Designing a minibinder for a CASTOR ACT domain-containing protein

The surface this binder covers is made of an exposed strand, a neighbouring helical stretch and the tail of a CASTOR ACT domain-containing protein from Acidobacteriota. All structures here are modelled, and every effect on binding is a computed judgement of the interface, not a measurement.

Target sequence: MAAHDKPPVGLRLWPQTYSVARLLGVPDPLPRLSTADAPVALIVGHDEVSLLAPEEVVRELGSLVERASEGWRAFTVEAVVPLETIGLLAVASRALADVGVPVMVFSSHDTDHFLVPARFLGRALAVLNQAGLERFLPER

Starting binder, 63 residues: MEKRYRLFFERDGYQVVADVDAEEDVAEAINSSDRYVKVVLVDRATGYVRFGTYDLERKELVR

Predicted complex (target, then binder):
Amino acid sequence: MAAHDKPPVGLRLWPQTYSVARLLGVPDPLPRLSTADAPVALIVGHDEVSLLAPEEVVRELGSLVERASEGWRAFTVEAVVPLETIGLLAVASRALADVGVPVMVFSSHDTDHFLVPARFLGRALAVLNQAGLERFLPER
Amino acid sequence: MEKRYRLFFERDGYQVVADVDAEEDVAEAINSSDRYVKVVLVDRATGYVRFGTYDLERKELVR
């Protein structure tokens, strides 16, 4: 289990570099898709299978990877109090878009995640700070 | 040797990045005559990101 073990609400920046990969098919059997609790998303669509994952996970899939966009950094929004976190992702996404930072968003049952290009990480952090994102987060 | 915290703040219209070992070192890294400076502090040991305003007189992050 990762070092963080129960903050009530927080924004976490994962140390891994992420890739967004288009796969030729659904992995079978599924490899280990998660490392050190960093999120992994496999999206199976009508005409596309995509994997959003740390780049070592993507590399392990070898020839199954058709192509990949590399150099992303991942954030996780850990929210357990819905009223206090309602709109966090919307505010973050709008703020990033307003300054031209690409963002990719994905969600699980209880958490939201988003990716920004690593080359924009500093700008992303500054913009999120300027947008007042701290009002959705506890003090740490 | 990797320092635990990465600090982001603005100086003269530019983003400045500084690494510090402890939160107590943030004031010296900012080195500003302004009492309040907006900062982002990333704890690289845990990944948690803290936003806010640093009070250079009290030497603490406030919200």
């Amino acid at each position: 289990m990762a070092a963080h073990d129960k903050p009530p609400v927080g924004l976490r920046l994962w140390p891994q570099t992420y890739s967004v990969a288009r796969l030729l098919g659904v992995p079978d059997p599924l490899p280990r898709l998660s490392t050190a609790d960093a999120p992994v998303a496999l999206i199976v669509g009508h005409d596309e299978v995509s994997l959003l994952a740390p780049e070592e996970v993507v590399r392990e899939l070898g020839s199954l990877v058709e192509r990949a966009s590399e150099g992303w950094r991942a954030f996780t929004v850990e929210a357990v109090v819905p009223l206090e976190t309602i709109g966090l992702l919307a505010v973050a996404s709008r703020a990033l878009a307003d300054v031209g930072v690409p963002v990719m968003v994905f969600s699980s049952h209880d958490t939201d995640h988003f990716l920004v290009p690593a080359r924009f990480l500093g700008r992303a952090l500054a913009v999120l700070n300027q947008a007042g994102l701290e009002r959705f987060l506890p003090e740490r | 040797m990797e320092k635990r915290y990465r600090l982001f703040f603005e100086r003269d219209g530019y983003q400045v990045v500084a690494d510090v070992d402890a939160e107590e070192d943030v004031a010296e890294a900012i080195n500003s005559s302004d009492r309040y400076v907006k900062v982002v502090l990333v704890d690289r040991a845990t990944g948690y990101v803290r936003f806010g305003t640093y009070d250079l007189e009290r030497k603490e992050l406030v919200r």

In the starting model, the binder's fourth strand pairs with the target's strand, G47 with target L13 and V49 with target L11. The backbones of binder V39 and G52 hydrogen bond to target N129, and binder F8 and Q15 lie against target G122. Each variant carries swaps in the binder and is compared with the parent, the best design up to that point.

1. What does Y48W/E60R/L61V, in the fourth and fifth strands, do? Prediction: it ranks about level with the parent, which stays. Y48 packs on target P7, R12 and E78 and hydrogen bonds to E78. The larger tryptophan gives up that bond and P7 but adds target G10, L11 and R140, perhaps an even trade. Binder positions 60 and 61 make no lasting contact.

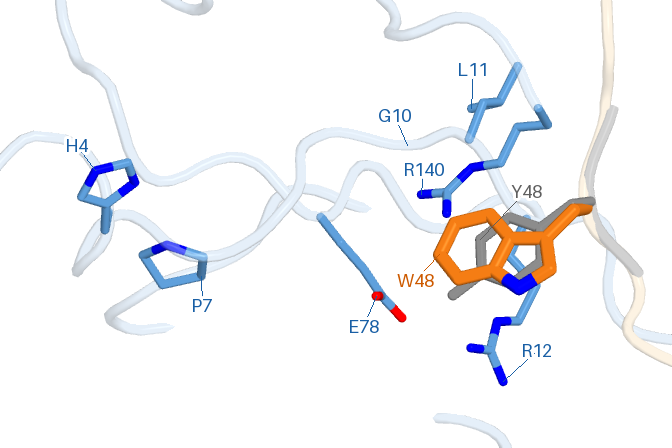
Y48W near target G10, L11, R12 and E78, with the old side chain gray, the new one orange and target residues blue. Here and below, any dashes link polar atoms that lie close in one sampled model; only those that persist from model to model count as bonds in the text.

2. How does F51L, in the fourth strand, fare? Prediction: computed binding is essentially unchanged, and the swap is not kept. Phenylalanine touches target L11, L125, L128, N129, L133 and L137, while leucine reaches only N129 and L133. Binder Y48 also loses target E78, but new hydrogen bonds, from binder E10 to target Q130 and binder K38 to the target N129 backbone, may compensate.

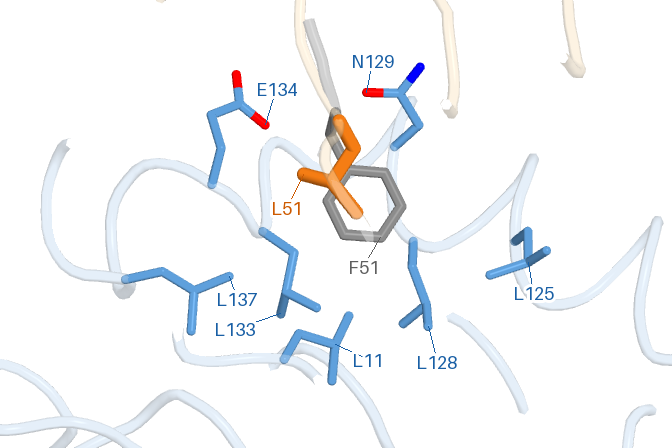
F51L with target L11, L125, L128, N129, L133 and L137.

3. What happens with F8W/Y48W/F51L, which adds a first-strand swap to two already seen? Prediction: this variant ranks higher and becomes the parent. W8 keeps target L125 but leaves G122, W48 lies along target G10 to R12, and L51 meets target N129, L133 and E134. Binder K38 bonds to the target N129 backbone, and V49 gains target R12. F8W is never tested alone, so the credit belongs to the combination.

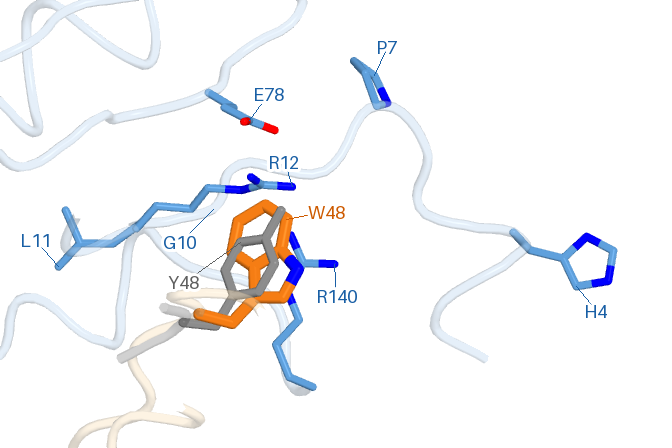
Y48W with target P7, G10, L11, R12 and E78.

4. What about V39Q/G47A/L51V, in the third and fourth strands? Prediction: predicted affinity is far lower, and the model cannot place the binder reliably. In the parent, binder V39 and G47 make backbone bonds to target N129 and L13. A methyl group at 47 could disturb the strand pairing, and valine may be too short at 51, but the three effects cannot be separated.

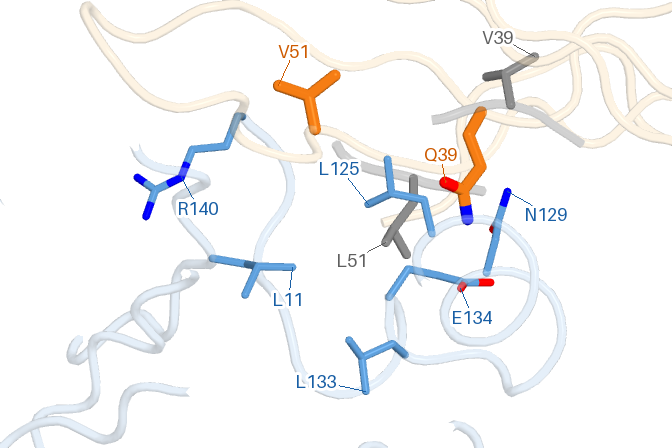
L51V and V39Q, drawn on the parent's pose, near target L125, N129 and L133.

5. How does Q15L, in the second strand, compare? Prediction: it is predicted to bind much worse, with no dependable placement on the target. Q15 packs on target G122 and hydrogen bonds to its backbone. Leucine cannot make that bond, which may matter in this parent, though there are no new contacts to check the idea against.

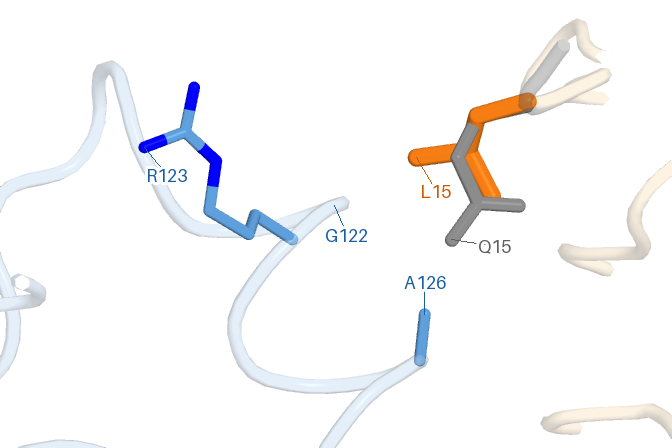
Q15L, drawn on the parent's pose, beside target G122, R123 and A126.

6. What follows from V17E/E57K/E60R, in the second strand, a loop and the fifth strand? Prediction: computed binding goes up, and all three are carried forward. None of these positions holds a contact with the target, before or after. Binder V42 gains target L13, while K38 loses its bond to target N129. The added positive charge might alter the binder's own fold or electrostatics, but the contacts leave the gain unexplained.

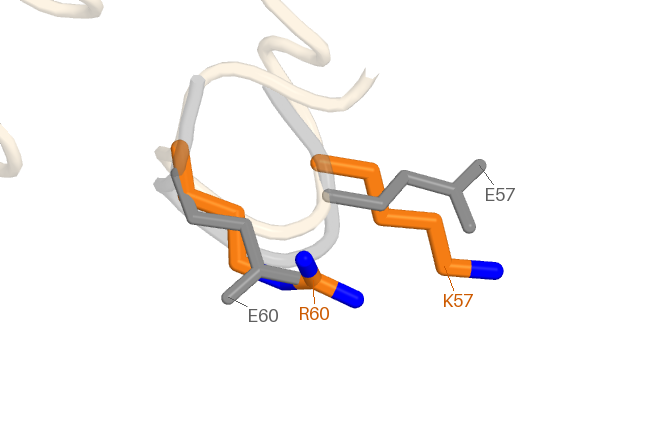
E60R and E57K, with no target residue near enough to be drawn.

7. What does Q15L do in this parent? Prediction: it is superior by the score and is kept. Here Q15 only packs on target G122, without the hydrogen bond, so leucine plausibly has less to lose than in variant 5. It covers target G122 and R123, whose long side chain offers a nonpolar stem. Binder W8 also gains target L121 and G122, and R63 bonds to the target P138 backbone, while L51 leaves target E134. One swap can go either way depending on its background.

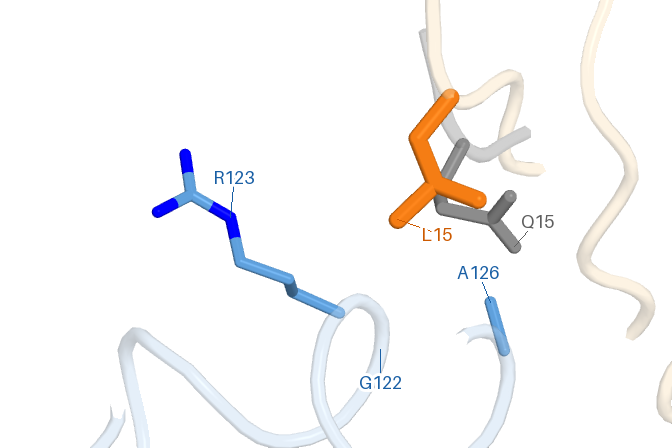
Q15L beside target G122, R123 and A126.

8. Where does E10T/V26A, in the first strand and the helix, land? Prediction: it ranks higher and takes over as parent. Binder residue 10 only grazes target Q130, whether glutamate or threonine, and residue 26 has no lasting contact. Threonine generally suits strands and alanine helices, so the benefit may lie in the binder's own structure. The contacts do not account for it.

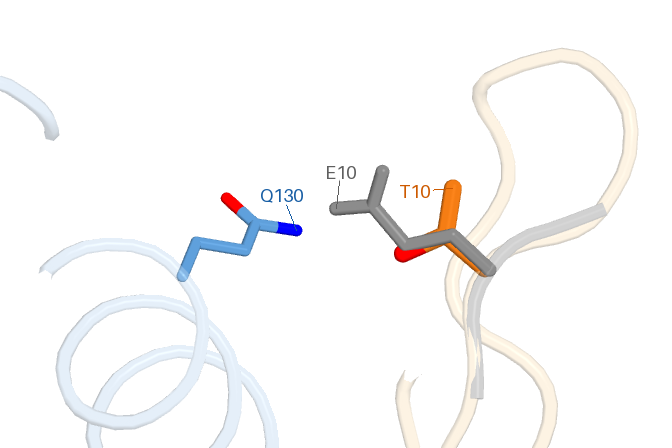
E10T near target Q130.

9. What is the effect of V40A/V42E/V49E, in the third and fourth strands? Prediction: computed binding goes down sharply, and the complex has no trustworthy arrangement. In the parent, V40 packs on target L125 and N129, V42 brushes target L13, and V49 packs on target L11 and L13. Shrinking one valine and putting two charges beside target leucines probably spoils a nonpolar patch, though no single swap can be blamed.

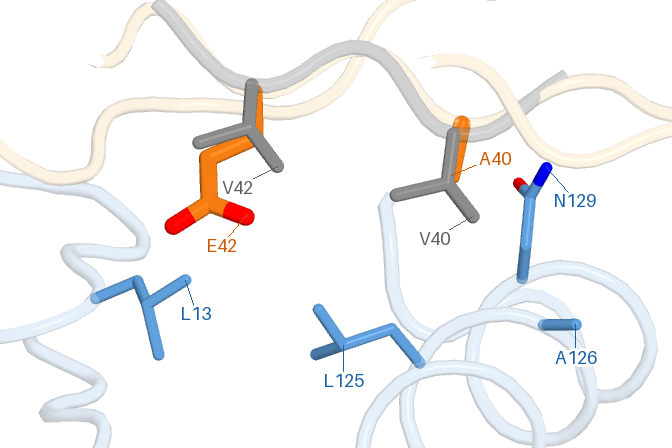
V40A and V42E, drawn on the parent's pose, near target L13, L125 and N129.

10. How does L15E, in the second strand, perform? Prediction: it is far inferior by the score. Glutamate still packs on target R123 and hydrogen bonds to its backbone, but it loses target G122 and forms no salt bridge with the arginine. The bond apparently does not repay the loss of leucine's nonpolar cover.

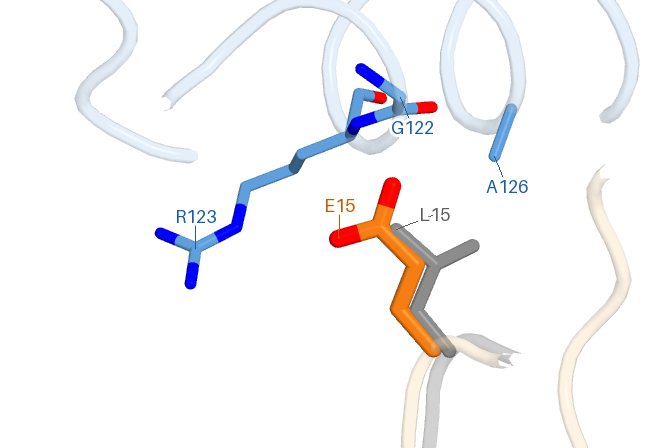
L15E beside target G122, R123 and A126.

11. What does L51H, in the fourth strand, bring? Prediction: predicted affinity is much lower, and the binder's position becomes uncertain. L51 rests on target L11, N129 and L133. Since phenylalanine is accepted here in the starting design, the likelier problem is histidine's polarity among the target's leucines, not its ring.

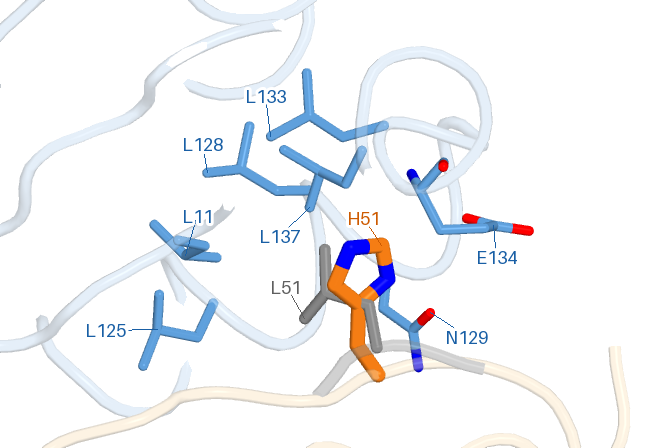
L51H, drawn on the parent's pose, with target L11, L125, N129 and L133.

12. And L15Q, which restores the starting residue? Prediction: it ranks far lower. Glutamine touches target G122, without a hydrogen bond, and no longer reaches R123, although binder V49 picks up target R12. This agrees with variants 7 and 10: in these backgrounds, position 15 seems to prefer a nonpolar side chain spanning both target residues.

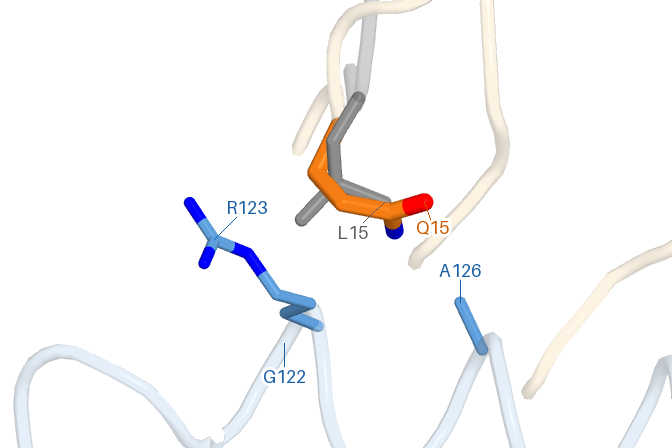
L15Q beside target G122, R123 and A126.

13. What comes of V39T/W48Q, in the third and fourth strands? Prediction: the variant is predicted to bind far worse, and the model settles on no reliable complex. In the parent, W48 spreads over target P8 to R12 and R140, a span glutamine is unlikely to cover. Threonine could keep the backbone bond from V39 to target N129, but it adds polarity and may share the responsibility.

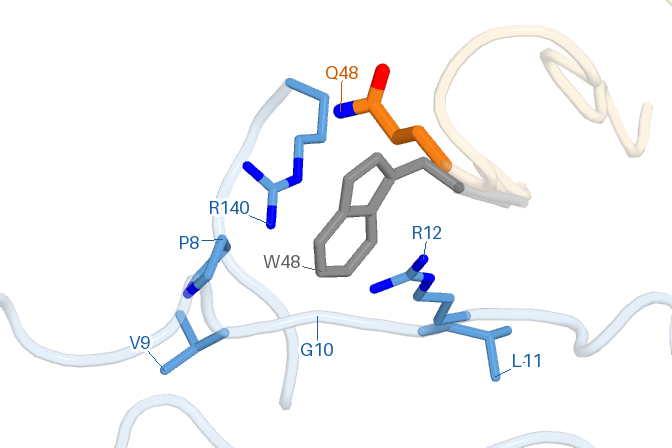
W48Q, drawn on the parent's pose, with target P8 to R12 and R140.

14. How does G47A/R50I/L51A, all in the fourth strand, turn out? Prediction: computed binding goes down steeply, leaving no convincing placement. Isoleucine cannot make the side-chain hydrogen bond from R50 to the target R140 backbone, and alanine offers little to target L11 and L133. As in variant 4, G47A comes with a smaller residue at 51, so their effects remain entangled.

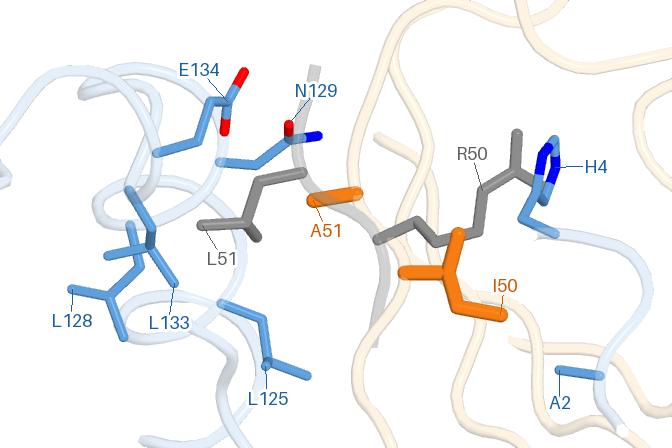
L51A and R50I with target L125, L128, N129 and L133.

15. What does T53S, in the fourth strand, change? Prediction: predicted affinity is higher, and this is the new parent. The swap removes one methyl group next to binder G52, whose backbone bonds to target N129. Neither threonine nor serine holds a target contact, so the contacts offer no explanation.

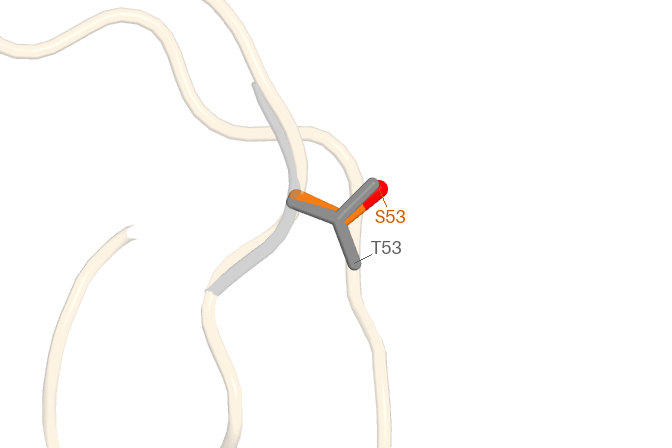
T53S, with no target residue near enough to be drawn.

16. How does L51M, in the same strand, do? Prediction: it ranks lower, and leucine stays. Methionine keeps target N129 and L133 and adds E134 and L137, but loses L11. Its flexibility or its shift away from the target strand may be the cost. Touching more residues does not guarantee a better rank.

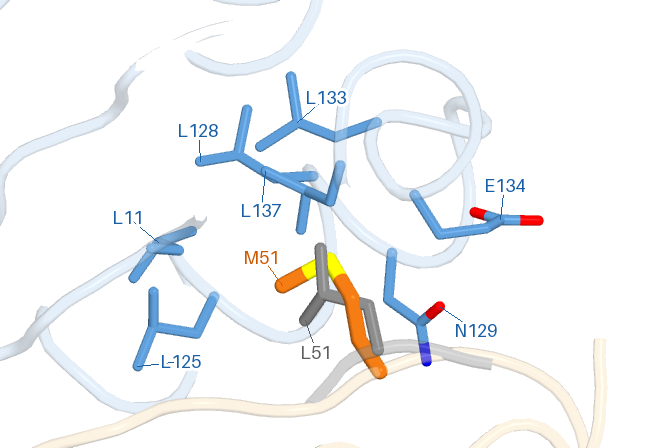
L51M with target L11, N129, L133, E134 and L137.

The best design overall is variant 15, which carries F8W/E10T/Q15L/V17E/V26A/Y48W/F51L/T53S/E57K/E60R. It ranks far higher than the start, and its interface is modelled with confidence.

Final binder: MEKRYRLWFTRDGYLVEADVDAEEDAAEAINSSDRYVKVVLVDRATGWVRLGSYDLKRKRLVR

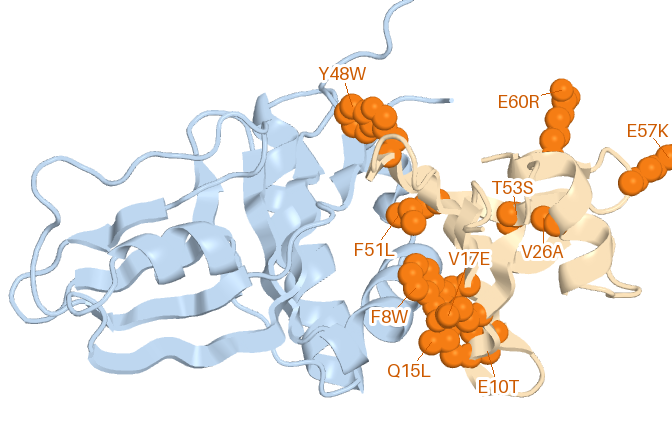
The final complex, with the target pale blue, the binder pale orange and side chains that differ from the start as orange spheres.

What does this target want? The predictions favor a binder strand paired with target L11 and L13 through V49 and G47, and backbone bonds to target N129 from V39 and G52. Around these they favor nonpolar side chains: valines at 40, 42 and 49 against target L11, L13 and L125, a broad aromatic at 48 over target P8 to R12, and tryptophan at 8 on target L121, G122 and L125, though these positions were only changed in groups. Single swaps support leucine at 51, where phenylalanine ranks similarly in the starting design, and leucine at 15 over target G122 and R123, but only in the later backgrounds. At the rim, binder K38 forms a salt bridge with target E134, and R50 and R63 hold the target's tail.

The predictions argue against histidine or methionine at 51 and, in the later designs, glutamate or glutamine at 15. With less certainty, they also warn against charges in the valine patch, smaller side chains at 40, 48 or 51, and replacing V39, G47 or R50.